Nanobody variants against the LOB domain of LOB domain-containing protein 4

The target was the LOB domain of Arabidopsis thaliana LOB domain-containing protein 4.

Target sequence: SPCAACKLLRRRCAQDCVFSPYFPADEPQKFANVHRVFGASNVNKMLQELPIHQRGDAVSSMVYEANARVRDPVYGCVGAISSLQQQIDVLQAQLALAQAEV

Starting nanobody, numbered sequentially along the chain: QVQLQESGGGLVQPGGSLRLSCAASGFSVRAYLMSWVRQAPGEGREWVSYIQPYPEIAYYADSVKGRFTIARDNVKNTLYLLMDSLKSDDTAVYYCARLGPDHRDPRPPIGFLVWGQGTQVTVSS

All structures and binding effects described here were predicted by computation, and none was measured.

The first mutant, F112M in the binder's CDR3, was disfavored by the calculation. The phenylalanine had rested against target S60, S61 and Y64, whereas the methionine mutant could not be placed reliably. A flexible chain may have been a poor substitute for the flat ring.

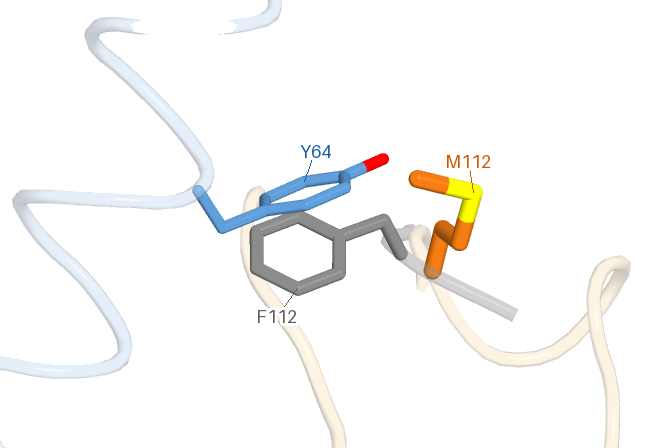
F112M beside target Y64, with the old side chain gray, the new one orange and target residues blue. Only one of the repeated predictions is pictured each time, with dashes for its possible hydrogen bonds; only those that persist from model to model count as bonds in the text.

The CDR2 mutations Q52S and P55F were together predicted to be beneficial. Serine gave up the glutamine's hydrogen bond to target R69. The proline had only grazed target F38 and N42, while phenylalanine lay against both and reached M46 and M62 as the binder shifted. Covering this largely nonpolar patch was a plausible source of the gain, although neither mutation was tested alone. This mutant became the parent sequence.

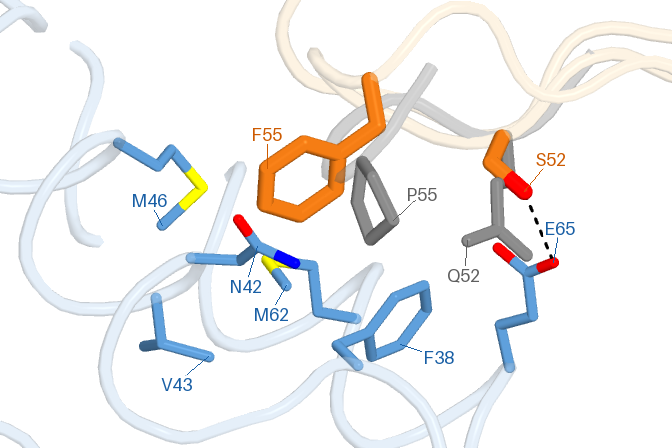
Q52S and P55F with target F38, N42, V43, M46, M62 and E65, the old binder overlaid on the new pose.

P109L in CDR3 was predicted to be strongly deleterious. Proline had sat against Q87, I88 and L91 on a target helix, and with leucine no dependable arrangement emerged. Its compact ring may have both fitted the helix and shaped the loop.

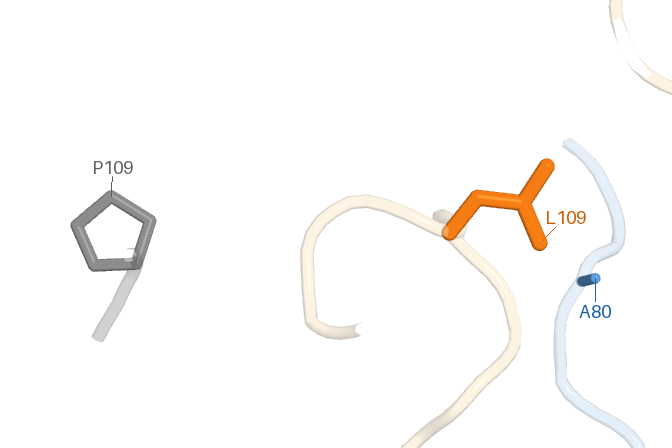
P109L with target A80, the old binder overlaid on the new pose.

Combining S52K with D102T was expected to hurt binding. The binder adopted a different pose, in which lysine, replacing a serine with little contact, formed salt bridges to target E65 and D89 and a hydrogen bond to Y75. Threonine removed a negative charge near target D57. These attractive features apparently did not compensate for the rearrangement.

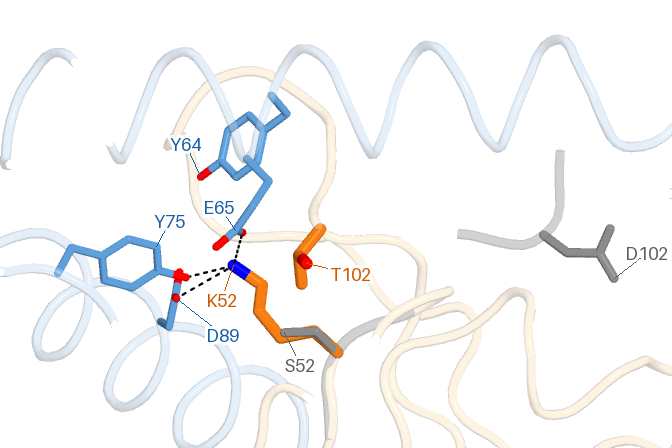
S52K and D102T with target Y64, E65, Y75 and D89, the old binder overlaid on the new pose.

The calculation disfavored P109Y. Tyrosine found no lasting contact to replace those of proline with target Q87, I88 and L91. As with leucine, a larger side chain seemed unable to reproduce the proline's fit.

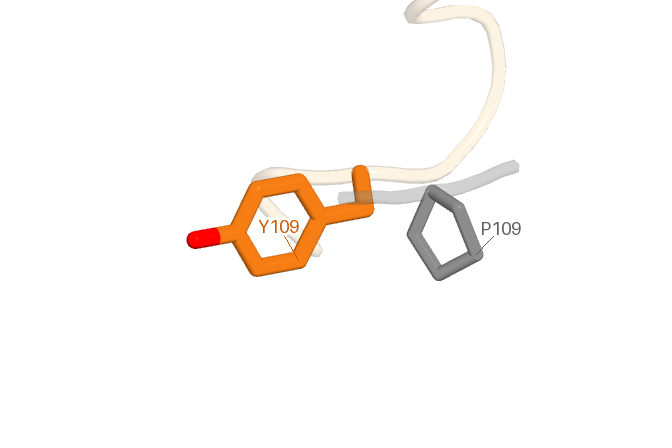
P109Y, the old binder overlaid on the new pose, with no target residue near enough to draw.

The CDR3 pair D102Y and F112V was expected to hurt binding severely, and its complex could not be modelled with confidence. It removed the binder's charge near target D57, but also the ring that lay against target Y64 and L84. Valine may have been too short to cover that surface, though the two effects were not separated here.

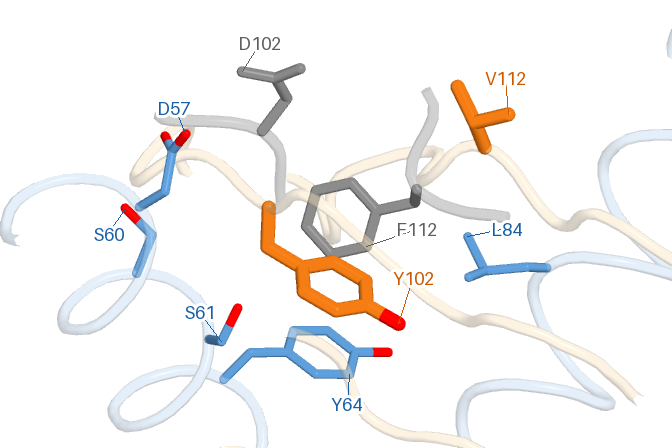
D102Y and F112V with target D57, S60, S61, Y64 and L84.

L113F, also in CDR3, was predicted to be neutral and was not retained. Leucine had contacted target L84, Q85 and I88, and phenylalanine kept Q85 and I88. This helical surface appeared to accept either large hydrophobic side chain.

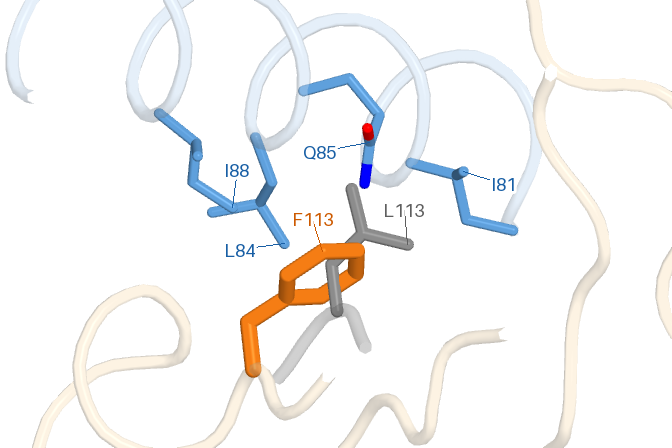
L113F with target I81, L84, Q85 and I88.

In CDR1, L33I was favored by the calculation. Leucine had touched target E65 and C77, whereas isoleucine lay against Y64 and E65. Hydrogen bonds appeared from binder R30 to target Q54 and from binder Y50 to target E65, while others were lost at binder H103 and W115. Branching closer to the backbone may have helped the neighboring residues settle. L33I joined the parent sequence.

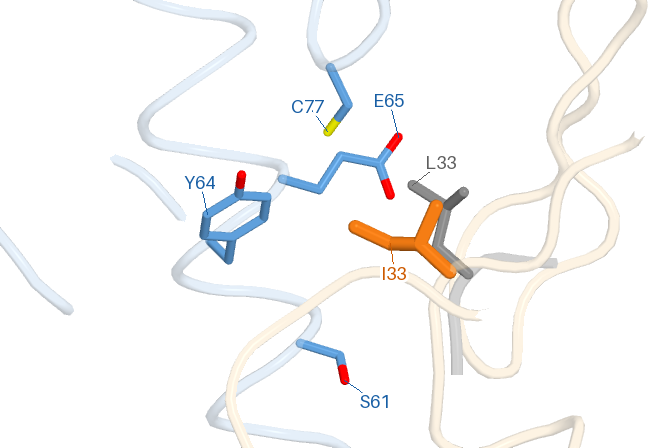
L33I with target S61, Y64, E65 and C77.

Y54L together with L113A was predicted to be highly deleterious. In the parent sequence, Y54 had contacted target M46, E49 and L50 and hydrogen-bonded to E49, while L113 had met target L84, Q85 and I88. The mutant had no reliable placement, perhaps because two separate parts of the interface were trimmed at once.

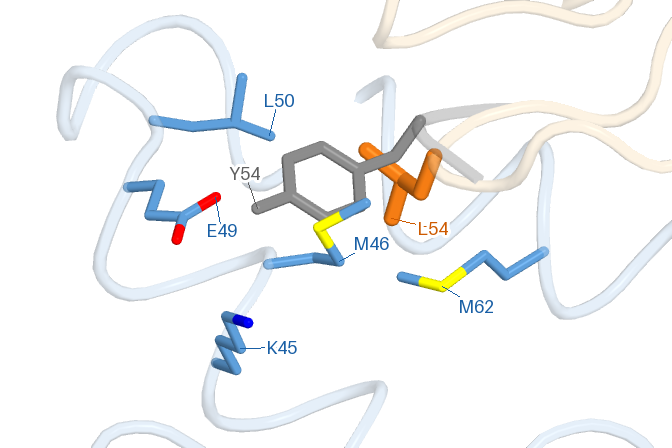
The Y54L site of the double mutant, with target K45, M46, E49, L50 and M62.

A31H in CDR1 was expected to hurt. The backbone hydrogen bond to target S61 survived, but histidine lost the alanine's close fit against target D57 and A58, and nearby binder S28 let go of target Q54. The site probably had too little room for a ring.

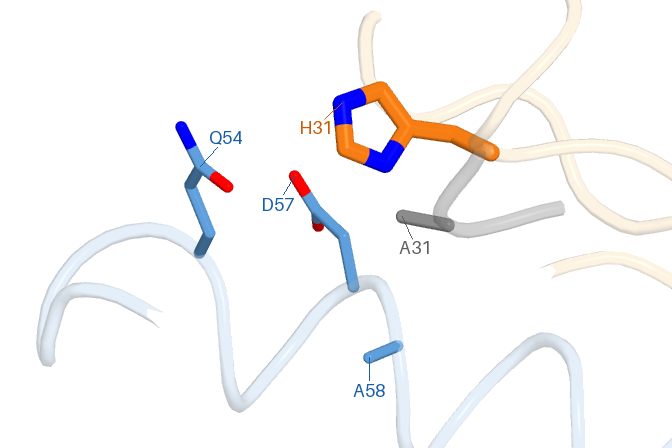
A31H with target Q54, D57 and A58.

On its own, Y54L was disfavored by the calculation. Leucine kept target M46 and found F38, V43 and M62, but gave up L50 and the hydrogen bond to E49. The new nonpolar contacts seemed to be worth less than a tyrosine, which could cover hydrophobic surface and also offer a hydroxyl to a carboxylate.

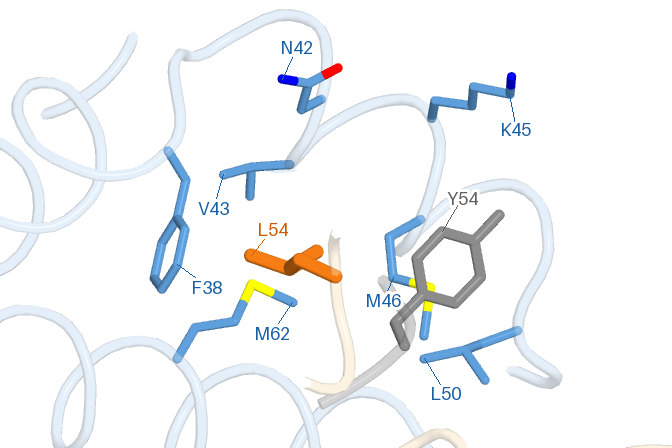
Y54L with target F38, N42, V43, K45, M46, L50 and M62.

The CDR3 mutation H103K was expected to make little difference. Histidine had lain against target G56 and D57 and hydrogen-bonded to the latter, whereas lysine found no consistent partner. New contacts from binder I110 to target L84, Q87 and L91 may have offset the loss. The parent sequence was kept.

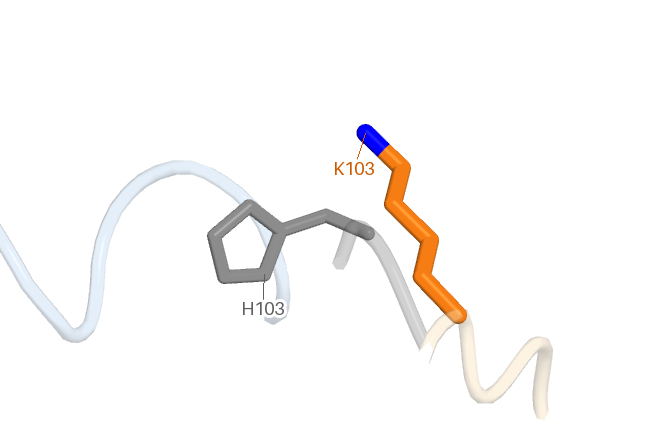
H103K, the old binder overlaid on the new pose, with no target residue near enough to draw.

At the same position, H103S was predicted to be neutral and was not carried forward. Serine hydrogen-bonded to target D57 through both backbone and side chain, suggesting that the histidine ring was dispensable.

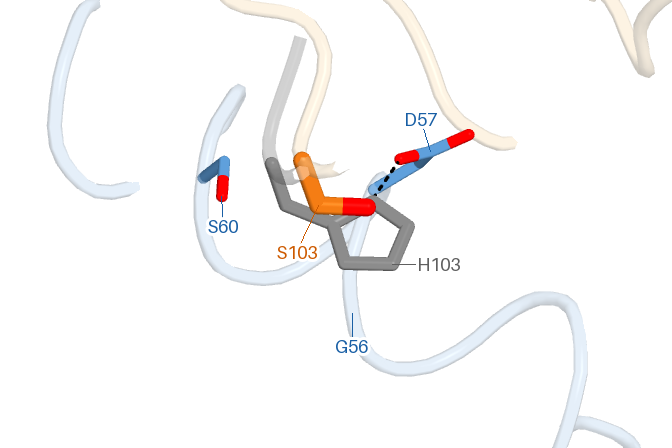
H103S with target G56, D57 and S60.

L113A alone was predicted to be deleterious. Where leucine had covered target L84, Q85 and I88, alanine only brushed L84. Since phenylalanine had been tolerated, the position appeared to need enough hydrophobic bulk to reach the helix. Neither this mutation nor Y54L was as costly in the calculation as the two combined.

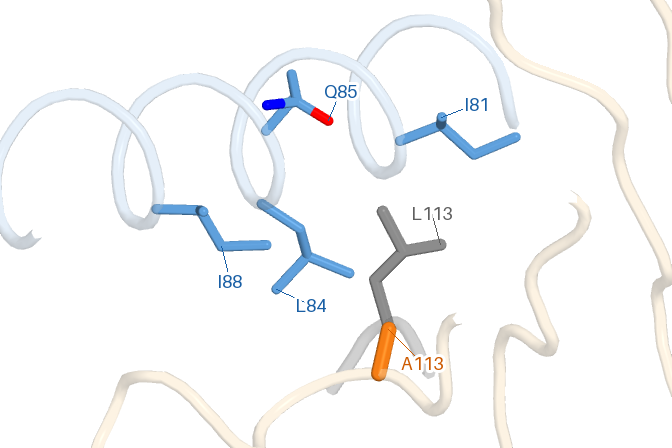
L113A with target I81, L84, Q85 and I88.

Y32F in CDR1 was expected to help. Removing the hydroxyl eliminated a hydrogen bond to target D57, but the ring stayed against that residue, and binder framework residue W115 gained contact with target I81 and a hydrogen bond to Q85. The lost bond may not have repaid the cost of stripping water from its partners, although the local contacts did not establish a cause. The mutation entered the parent sequence.

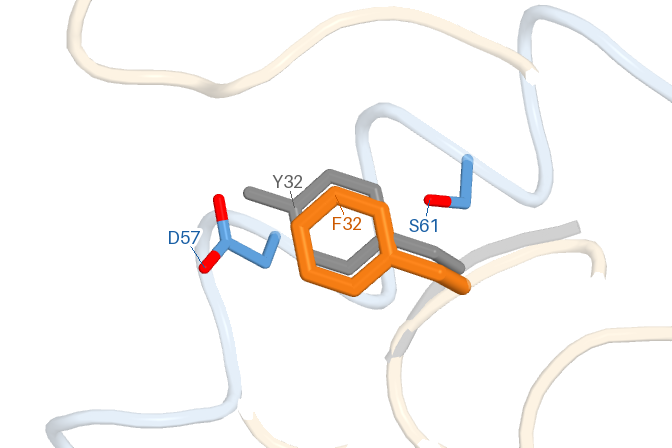
Y32F with target D57 and S61.

P53V in CDR2 was disfavored by the calculation. Valine kept the proline's contacts with target S61 and M62, adding A58 and a backbone hydrogen bond to E65. Elsewhere, however, binder I57 left target F38 and binder L99 left target I81. Proline may have mattered for holding the loop in a shape that suited the wider interface.

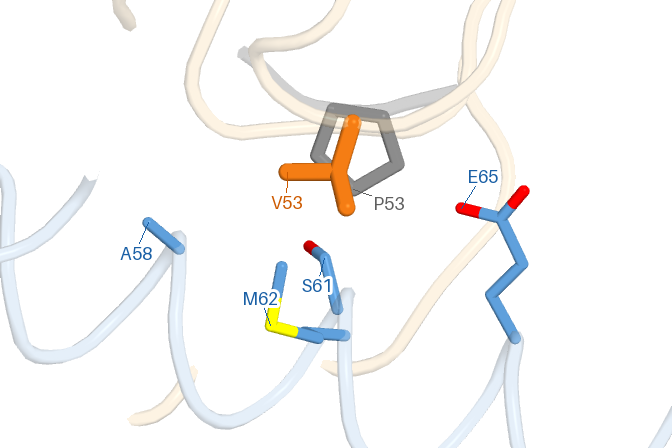
P53V with target A58, S61, M62 and E65.

As a single mutation, D102Y was expected to hurt. Tyrosine removed the charge near target D57, leaned on target Y64 and made a backbone hydrogen bond to target S60. Binder I33 and L99 both lost contact with that same Y64, so the new ring may have displaced better interactions.

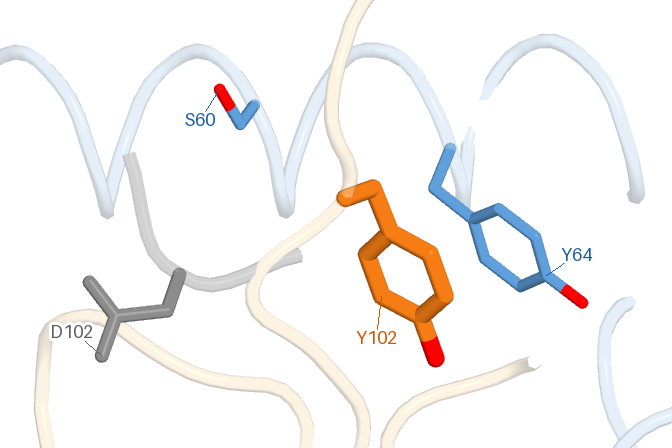
D102Y with target S60 and Y64, the old binder overlaid on the new pose.

The CDR2 pair P53S and I57R was strongly disfavored by the calculation. Serine only skimmed target S61 and M62, where proline had been seated. Arginine kept the isoleucine's contact with target F38 and hydrogen-bonded to the backbone of target V37, but binder S52 lost its bond to target E65. A loosened loop would be consistent with P53V, although the arginine could also have contributed.

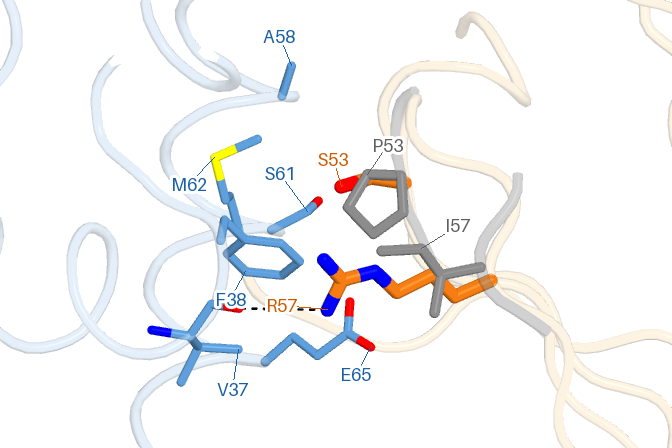
P53S and I57R with target V37, F38, A58, S61, M62 and E65.

D102S was predicted to be neutral and was not adopted. Serine removed the negative charge beside target D57 and made only glancing contact with it. The apparent repulsion in the parent sequence therefore seemed to cost little.

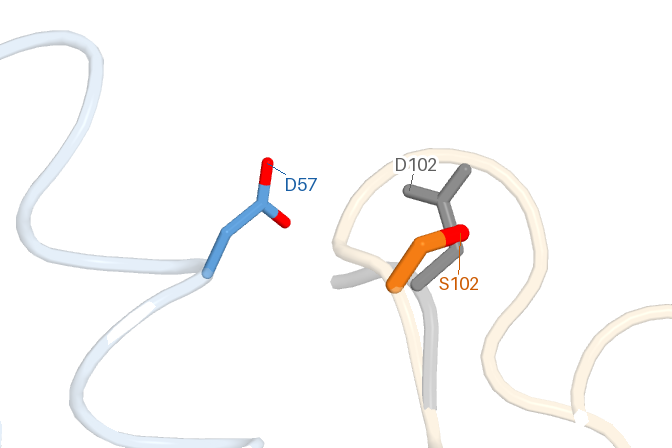
D102S with target D57.

The best design overall carried Y32F, L33I, Q52S and P55F. It was strongly favored over the starting nanobody by the calculation, and its interface was modelled with confidence.

Final sequence: QVQLQESGGGLVQPGGSLRLSCAASGFSVRAFIMSWVRQAPGEGREWVSYISPYFEIAYYADSVKGRFTIARDNVKNTLYLLMDSLKSDDTAVYYCARLGPDHRDPRPPIGFLVWGQGTQVTVSS

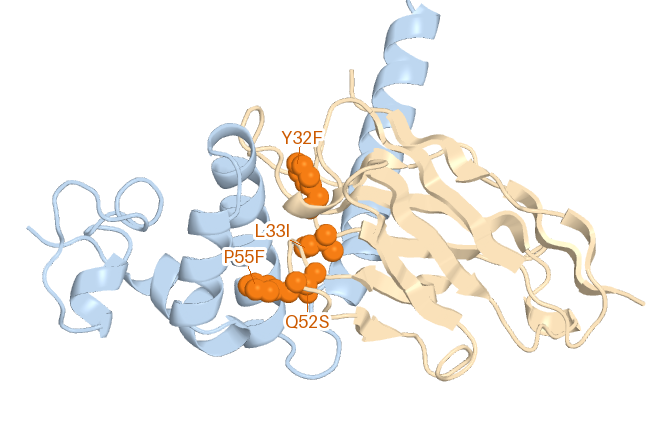
The final complex, with the target pale blue, the binder pale orange and the side chains that differ from the start as orange spheres.

Against this target, the predictions favored closely fitted, largely nonpolar side chains on all three binder loops. In CDR1, that meant a small A31 against target D57 and A58, phenylalanine at position 32 against target D57, and isoleucine at position 33 against target Y64, E65 and C77. In CDR2, they favored proline at position 53, a tyrosine at position 54 able to hydrogen-bond to target E49, and a small S52 paired with an aromatic F55, the latter covering target F38, N42 and M62. In CDR3, they favored P109 against target Q87, I88 and L91, an aromatic F112 against target Y64 and L84, and leucine or phenylalanine at position 113.

The predictions argued against replacing either of those prolines, putting a bulky ring at binder position 31 or 102, giving up the ring at 54 or 112, or shrinking 113 to alanine. Serine was tolerated at 102, and serine or lysine at 103. Adding salt bridges or hydrogen bonds, or removing a like charge, was not enough to secure a predicted gain, so each such change had to be weighed against the contacts it disturbed elsewhere.